# A nanobody against a HicB family protein

The target is a HicB family protein from Adineta steineri, possibly one domain of it: MSFLNNRDISKISLKDNKYHIPFIYNTDEDGYYYGCYRDRFFDIRGCVQGETPEELLKQCYESFTLCMEGQKQVPFNVNDLENVVIFDIIECKTEEEEDLASDMEKAGKGFEEIIEALNR

The starting binder is a nanobody, numbered sequentially along its chain like the target: QVQLVESGGGLVQAGGSLRLSCAASGYTRSIFSMGWYRQAPGKERELVAGIYRPFGDTYYADSVKGRFTISRDNAKNTVYLQMNSLKPEDTAVYYCAAEPRGGNSPDYWGQGTQVTVSS

A model of the two together, with the target as the first chain:
């Protein structure tokens, strides 16, 4: 309701009692992994990099935890995010795939729809 | 290495508009973000606007929200800053900057372009 309030906790959307955040990752020109997650409800993002996708995911949870610690209202137990938050992993092999996934997410397309488009 | 070349600066009256361009060349594939910083005489350099990959998210300093718009043309590796409703307080040297990885500061900088807004 408030013009100055971008978040209304009562409007948070869960799927199977989990909060879903899209995460897009790719490989840089040196073969190192990089990616970013984007949460439009809290209007935050985090970018991570590492030697393995598992390392990226661990860093996503660490990054999102820090962002939630800075929030006035936190609808999650920030010490237990892995049990309440799921990063919807969108693996990209090229810049073209990354741009497609990004454009689809920005247009409001869901995770399954994006994955289907990339798997063609 | 990445090279950044700014253009579009100049002298404009208050209330006017300018469009800055920043063309990136070299190894641009892994750039996470590009943006604009500005520095007025006697002041610290400040982030004005940024645009990130993936997702295309943007950031704006509070002092420019609603007046400035950042955009990116991926095919040209060029970032634009559309500056509307310019104020004398916007007078500064504007620098294009790029972050090639998920760091907390840019690694690549342009040489700067002067924007002067007269009363």
């Amino acid at each position: 309701m408030s013009f100055l309030n971008n978040r209304d906790i009562s409007k948070i959307s869960l799927k199977d009692n989990k909060y879903h955040i899209p995460f897009i990752y790719n490989t840089d020109e040196d073969g190192y992994y990089y990616g970013c997650y984007r949460d439009r409800f809290f209007d935050i993002r985090g970018c991570v990099q590492g030697e393995t996708p598992e390392e990226l995911l661990k860093q996503c949870y660490e990054s999102f935890t820090l962002c939630m610690e800075g929030q006035k209202q936190v609808p999650f137990n920030v010490n237990d995010l892995e049990n309440v938050v799921i990063f919807d992993i969108i693996e990209c092999k090229t810049e073209e795939e990354e741009d497609l996934a990004s454009d689809m997410e920005k247009a409001g397309k869901g995770f399954e729809e994006i994955i289907e488009a990339l798997n063609r | 290495q990445v090279q950044l070349v700014e253009s579009g600066g100049g002298l404009v009256q208050a209330g006017g508009s300018l469009r800055l361009s920043c063309a990136a060349s070299g190894y641009t594939r892994s750039i996470f973000s590009m943006g604009w910083y500005r520095q007025a005489p006697g002041k610290e350099r400040e982030l004005v606007a940024g645009i990130y990959r993936p997702f295309g998210d943007t950031y704006y300093a509070d002092s420019v929200k609603g007046r400035f718009t950042i955009s990116r043309d991926n095919a040209k590796n060029t970032v634009y800053l559309q500056m509307n409703s310019l104020k004398p307080e916007d007078t500064a040297v504007y620098y294009c900057a790029a972050e090639p990885r998920g760091g907390n500061s840019p690694d690549y900088w342009g040489q700067g372009t002067q924007v002067t807004v007269s009363s």

The site spans target strands (including I24, Y32, Y34, C36, R38, R45 and Q49), an acidic helical stretch (E95 to E105) and loop residues E29, D30 and E51. At the start, the binder's P54 and F55 lie against target I24 and C36, and its F32 against target Y34. Binder R53, D57 and R101 form salt bridges with the target's helix, arginines and D30, respectively.

Nothing here is measured: every structure and binding effect is a computed prediction. Each step makes changes to the binder and is compared with the working design, the best one so far.

## Around the rim and centre of the site

What is the predicted effect of R29G, P54V and R101N on binding? Negative. Before the changes, binder R29 touches target E95, P54 sits against target I24, C36 and E98, and R101 pairs with target D30. The variant has no reliable placement on the target. Lost positive charge or a looser CDR2 could be responsible, but the changes cannot be separated.

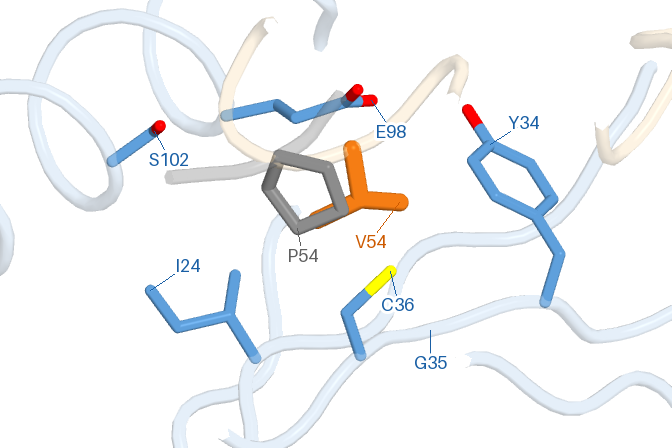
P54V, with the old side chain gray, the new one orange and target residues including I24, C36 and E98 blue. Dashes in these pictures mark polar contacts in a single prediction; only those that persist from model to model count as bonds in the text.

Is the R29K, S30D, G102S variant predicted to bind worse than the working design? Yes, it is worse, and its binding geometry is uncertain. Binder S30 originally grazes target E29 and E95, and G102 grazes target C47 and Q49. Lysine keeps the charge at 29, but aspartate at 30 may be repelled by the nearby glutamates.

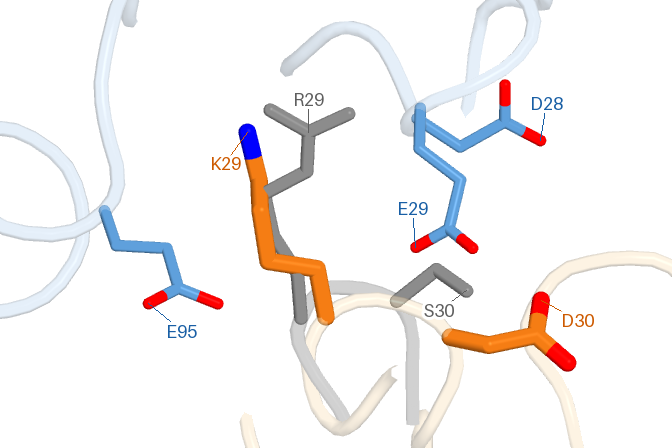
R29K and S30D laid onto the earlier design's pose, with target D28, E29 and E95.

Would Y27F, S30R and Y59S help or hurt the modelled interaction? Neither, really. Binder R30 rests against target E95, which serine only brushes. Position 27 gives up a faint contact with target E29, and 59 stays marginal to target R45. These look like tolerant edge positions, and the starting design stays.

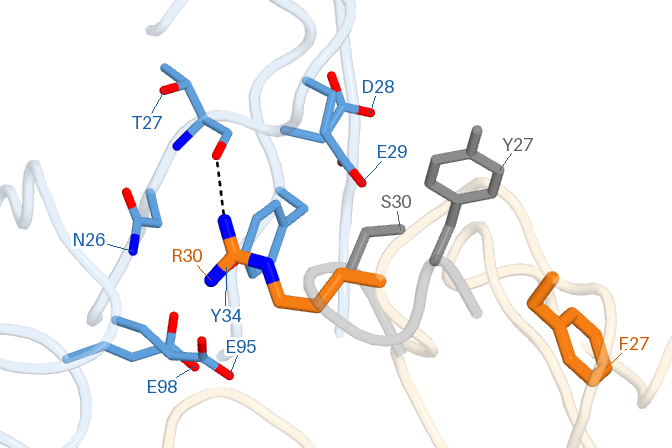
S30R and Y27F, with target residues including E29, Y34 and E95.

Do R29P, F32Y and D57A leave predicted affinity intact? No, it drops, and no dependable complex emerges. The changes alter the binder residues that touch target E95 and Y34, and remove the acid that pairs with target R38 and R40. Proline also restricts the CDR1 backbone, so there are several possible causes.

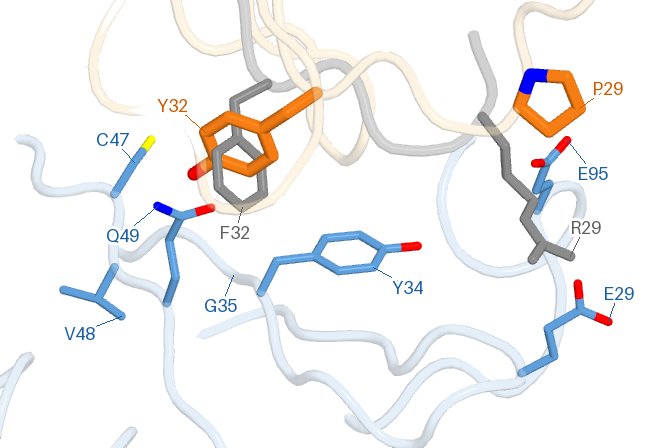
F32Y and R29P, with target residues including Y34, Q49 and E95.

Does the R29L, S30G, F55Q variant gain or lose predicted affinity? It loses affinity, with no trustworthy pose. Binder 29 and 30 start near target E95, while F55 nestles among target P22, I24, C36, Y37, R38 and E105. Polar glutamine plausibly suits that partly hydrophobic pocket poorly, though the CDR1 changes may contribute.

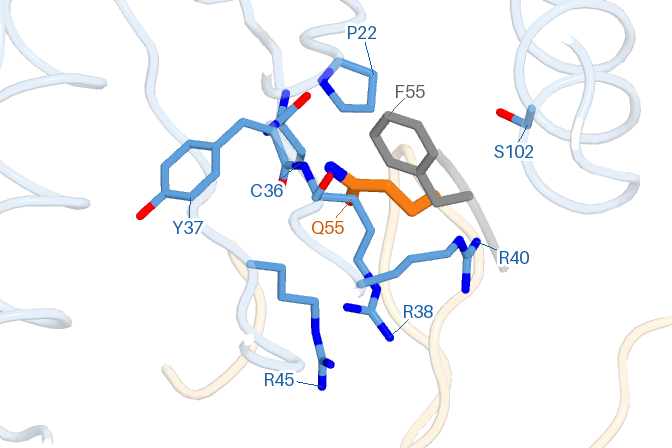
F55Q laid onto the earlier design's pose, with target residues including P22, C36, Y37 and R38.

Do F32N, F55H and G102N bring about stronger predicted binding? No, binding weakens, and the binder cannot be placed with confidence. The phenylalanines that meet target Y34 and the pocket by target I24 both become more polar, and a marginal glycine gains a side chain. Lost hydrophobic contact is a reasonable, unisolated explanation.

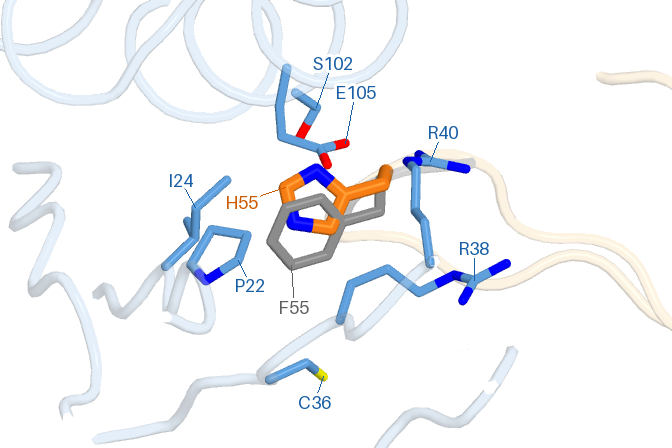
F55H laid onto the earlier design's pose, with target residues including I24, C36, R38 and E105.

What does Y27W do to predicted binding? Nothing. Binder Y27 only skims target E29, and the larger tryptophan finds no lasting partner. The starting design remains the working design.

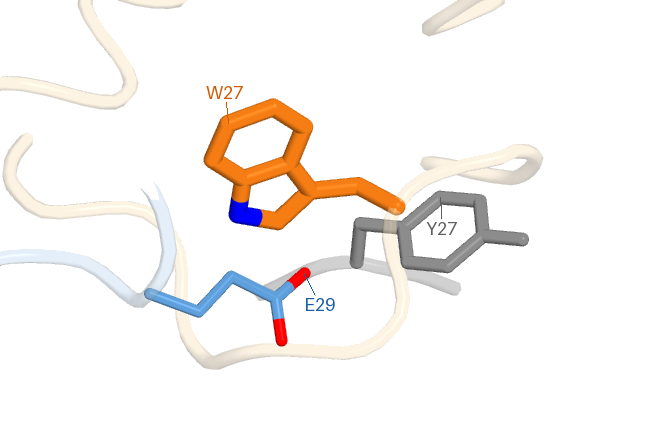
Y27W, with target E29.

## Between the target's strands and helix

Is the P54T, D57L, R101A variant a worse binder in the prediction? No, it is better, and all three changes carry forward. Binder T54 keeps proline's contact with target I24 and C36, adds G35, and hydrogen bonds to target E98 through both backbone and side chain. Proline has neither a backbone NH nor a hydroxyl to offer.

Binder L57 trades salt bridges to target R38 and R40 for packing against C36, R38 and R45, whose arginines have long nonpolar stems. Binder A101 gives up the bridge to target D30 and lies against D28 and Y34. In CDR1, S30 gains contacts with target D28 and Y34, and F32 reaches target Q49. Closer fit seems to outweigh the lost charge pairs, although no single change can take the credit.

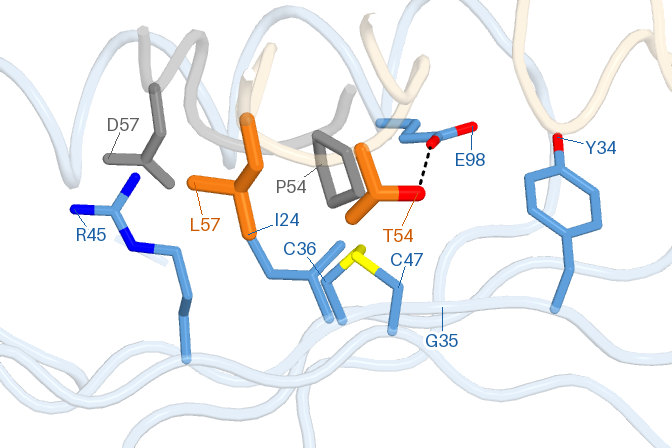
P54T and D57L, with target residues including I24, C36, R45 and E98.

Would R53Y help or hurt the predicted interaction? It hurts badly, leaving no credible pose. Binder R53 forms salt bridges with target E95, E98 and D99 and hydrogen bonds to the E95 backbone. Neutral tyrosine cannot complement that acidic cluster, which probably explains the large effect of this lone change.

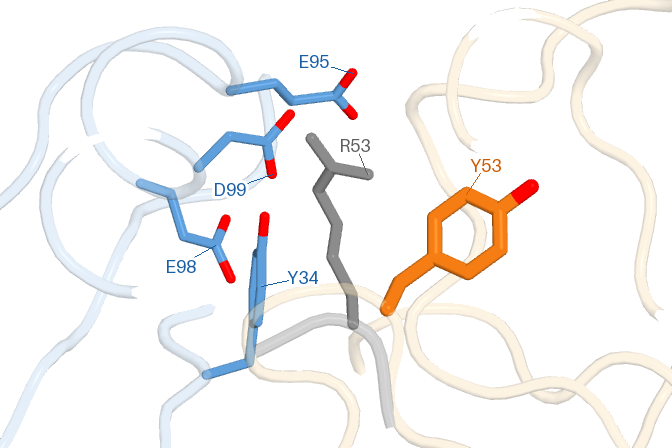
R53Y laid onto the earlier design's pose, with target Y34, E95, E98 and D99.

## CDR3 and its neighbours

Does G102R leave predicted affinity as it is? No, affinity actually increases, and R102 joins the working design. Glycine's backbone hydrogen bond to target Q49 gives way to arginine lying against target Y32, while binder S30 loses its bond to target D28. A long cation plausibly suits an aromatic ring with acidic neighbours.

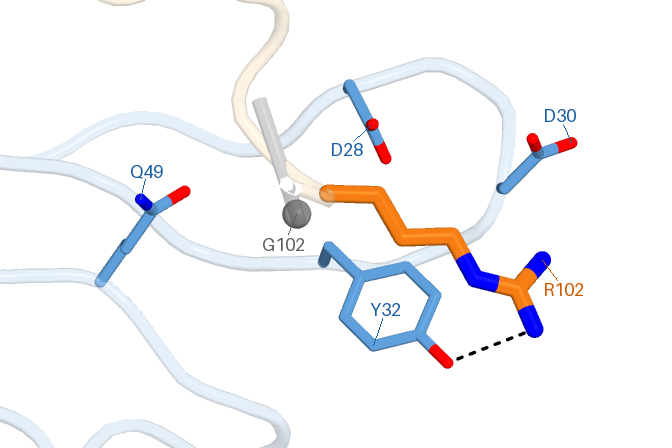
G102R, with target D28, D30, Y32 and Q49.

Does the G103S variant gain or lose affinity in the model? Neither, so glycine stays. Both residues hydrogen bond to target Q49 through the backbone, and the serine side chain adds no contact. Small shifts elsewhere bring no net benefit.

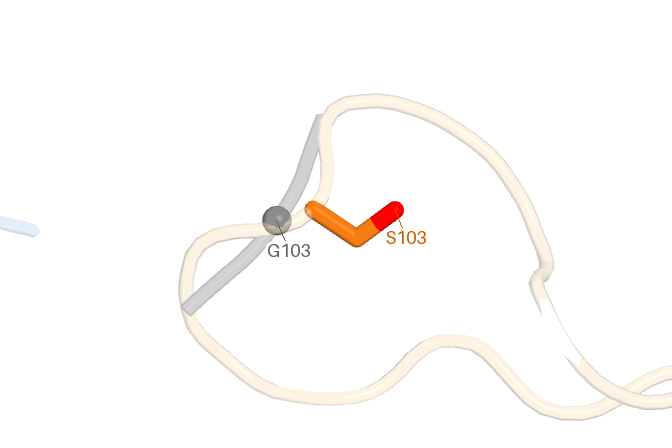
G103S, with no target residue close enough to be drawn.

Does R102M produce stronger predicted binding? No, binding weakens sharply, and the pose becomes uncertain. Methionine is long, like the arginine that rests on target Y32, but lacks its charge near target D28 and D30. Since glycine supports a pose here, lost charge is probably only part of the story; a bulky neutral group may itself be unwelcome.

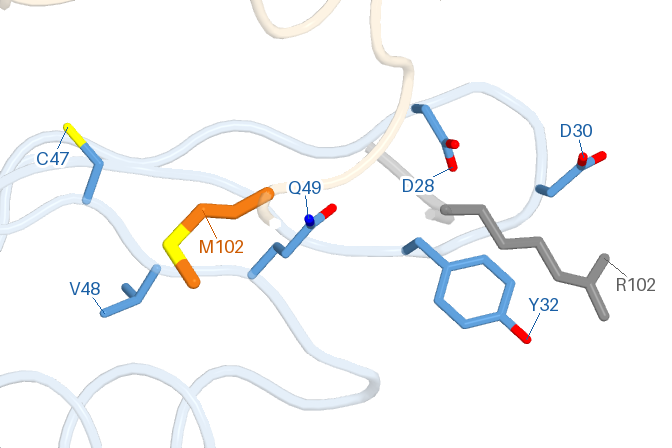
R102M laid onto the earlier design's pose, with target residues including D28, D30 and Y32.

What is the predicted effect of T54F, A101R and S105E together? Strongly negative, with no reliable complex. Phenylalanine removes binder T54's side-chain hydrogen bond to target E98 and may crowd target I24, G35 and C36. Arginine returns where binder A101 fits against target D28 and Y34, while binder S105 has no steady contact to lose. Crowding is a plausible cause, but the changes are not tested separately.

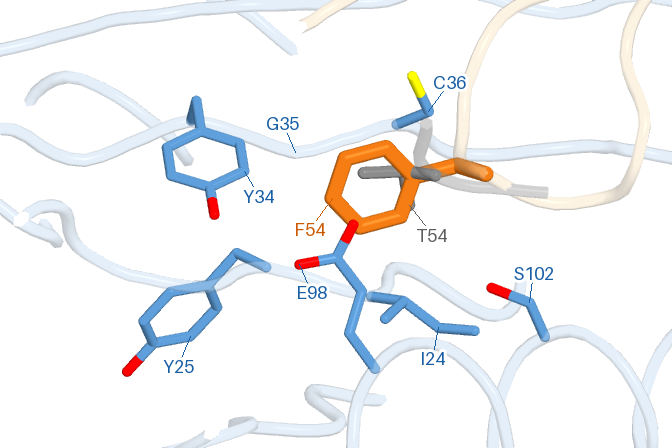
T54F, with target residues including I24, G35, C36 and E98.

Is the R29K, R53N, G103Q variant expected to bind worse than the working design? Yes, far worse, and it has no convincing placement. Before the changes, binder R29 touches target E29 and G103 bonds to target Q49. Asparagine at 53 is too short and uncharged to replace arginine in the acidic cluster, making it the leading suspect given R53Y.

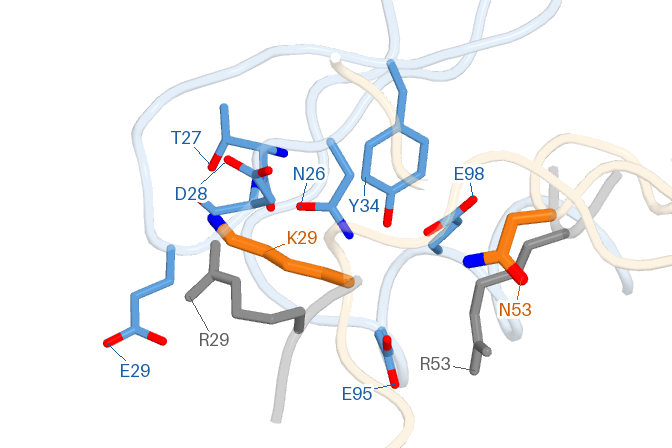
R29K and R53N laid onto the earlier design's pose, with target residues including E29, E95 and E98.

Would Y27W, F55M and G103K help or hurt predicted binding? They help, and all three are kept. Binder K103 exchanges glycine's backbone bond to target Q49 for packing against Y32 and a salt bridge with E51. Binder M55, still hydrophobic, holds on to target I24, C36, Y37 and E105 and the backbone bond to target S102, but lets go of target P22, R38 and K106. Binder W27 makes no lasting contact.

Elsewhere, binder R29 now pairs with target D30, and S30 hydrogen bonds to target Y34 and E95. Binder T54 loses its backbone bond to target E98, A101 leaves target D28, and R102 leaves target Y32 but has a salt bridge with target D30. The lysine is an appealing explanation for the gain, though it is never tested alone.

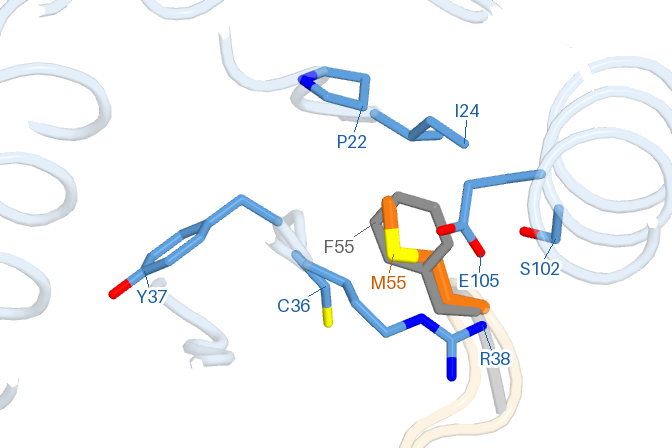
F55M, with target residues including I24, C36, Y37, S102 and E105.

## Around target Y34 and Q49

Does F32L leave computed affinity intact? No, affinity drops, and F32 stays. The binder's phenylalanine spans target Y34, C47, V48 and Q49, whereas leucine reaches only Y34. Hydrophobicity alone appears insufficient without the ring's breadth.

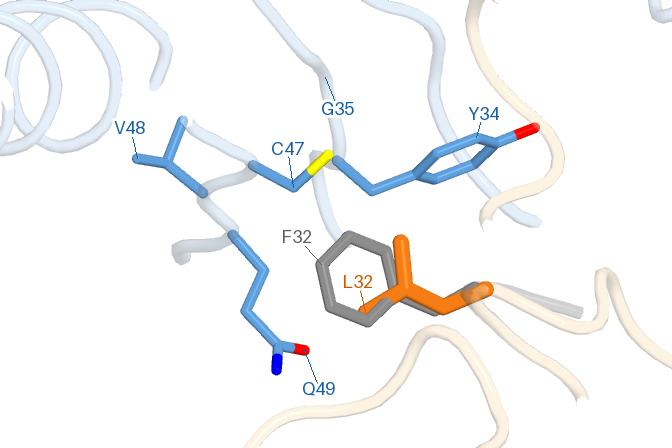
F32L, with target residues including Y34, C47, V48 and Q49.

Does the F32I, T58F, Y59Q variant gain or lose predicted affinity? It loses affinity. Binder I32 touches target Y34 and Q49 but misses C47 and V48. Position 58 keeps its backbone bond to target R45, 59 remains without a steady partner, and A101 regains target D28. As with F32L, the missing ring is the likely cause.

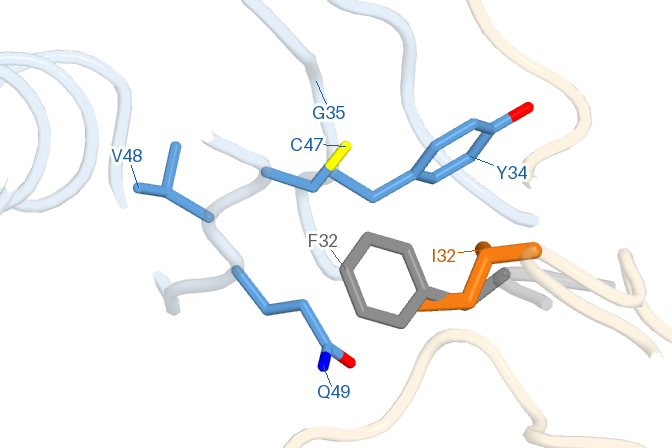
F32I, with target residues including Y34, C47, V48 and Q49.

Does E99I bring about stronger modelled binding? No, it roughly matches the working design, which is retained. Binder E99's hydrogen bond to target Q49 disappears, and isoleucine finds no partner. Other contacts reshuffle: binder R102 leaves target D30 for Y32 and Q49, which may compensate.

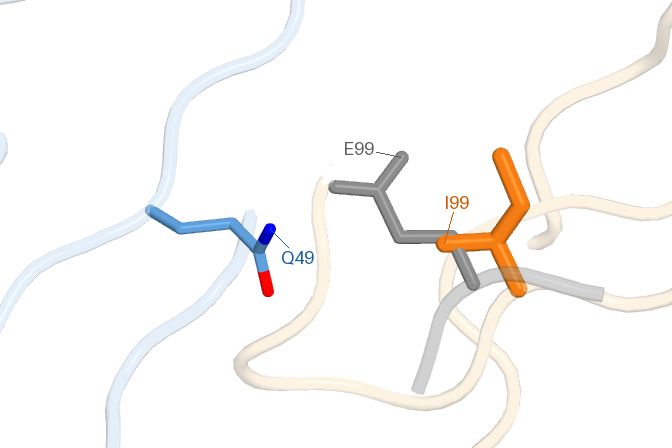
E99I, with target Q49.

What is the predicted effect of S30N? Neutral, so serine stays. Like serine, binder N30 touches and hydrogen bonds to target Y34. It replaces the bond to target E95 with one to the target T27 backbone and touches D28, while binder R53 loses its bridge to E95. The exchange appears even.

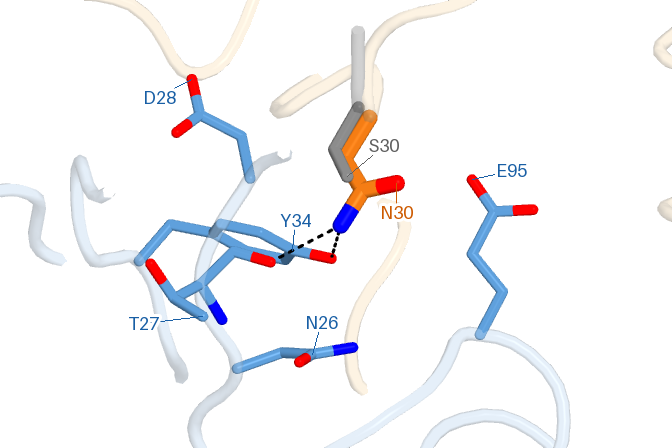
S30N, with target residues including T27, D28, Y34 and E95.

## What the target wants

The best design carries Y27W, P54T, F55M, D57L, R101A, G102R and G103K. It is predicted to bind far better than the start, with a confidently modelled interface.

Its sequence is: QVQLVESGGGLVQAGGSLRLSCAASGWTRSIFSMGWYRQAPGKERELVAGIYRTMGLTYYADSVKGRFTISRDNAKNTVYLQMNSLKPEDTAVYYCAAEPARKNSPDYWGQGTQVTVSS

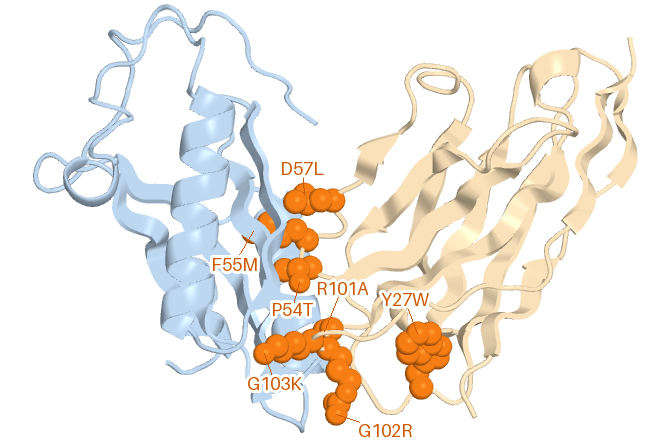
The whole final complex, with the target pale blue, the binder pale orange and side chains that differ from the start as orange spheres.

The predictions favor positive binder residues facing the target's acids. The clearest cases are R53, against target E95, E98 and D99, and R102, near target D30 and Y32. Binder K103, reaching target E51, fits the same pattern with less direct evidence.

Across the strands, they favor phenylalanine at binder 32 to cover target Y34 and C47 to Q49. Changes made in groups also support a small hydrogen-bond donor at 54 facing target E98, methionine or phenylalanine at 55, leucine at 57 and alanine at 101. Binder 27, 30, 59 and 99 tolerate some variation without a predicted gain.

The predictions argue against replacing R53 with a neutral residue, putting methionine at 102, or exchanging F32 for a smaller aliphatic side chain. More tentatively, they disfavor a bulky ring at 54, polar residues at 55 and an acid at 30.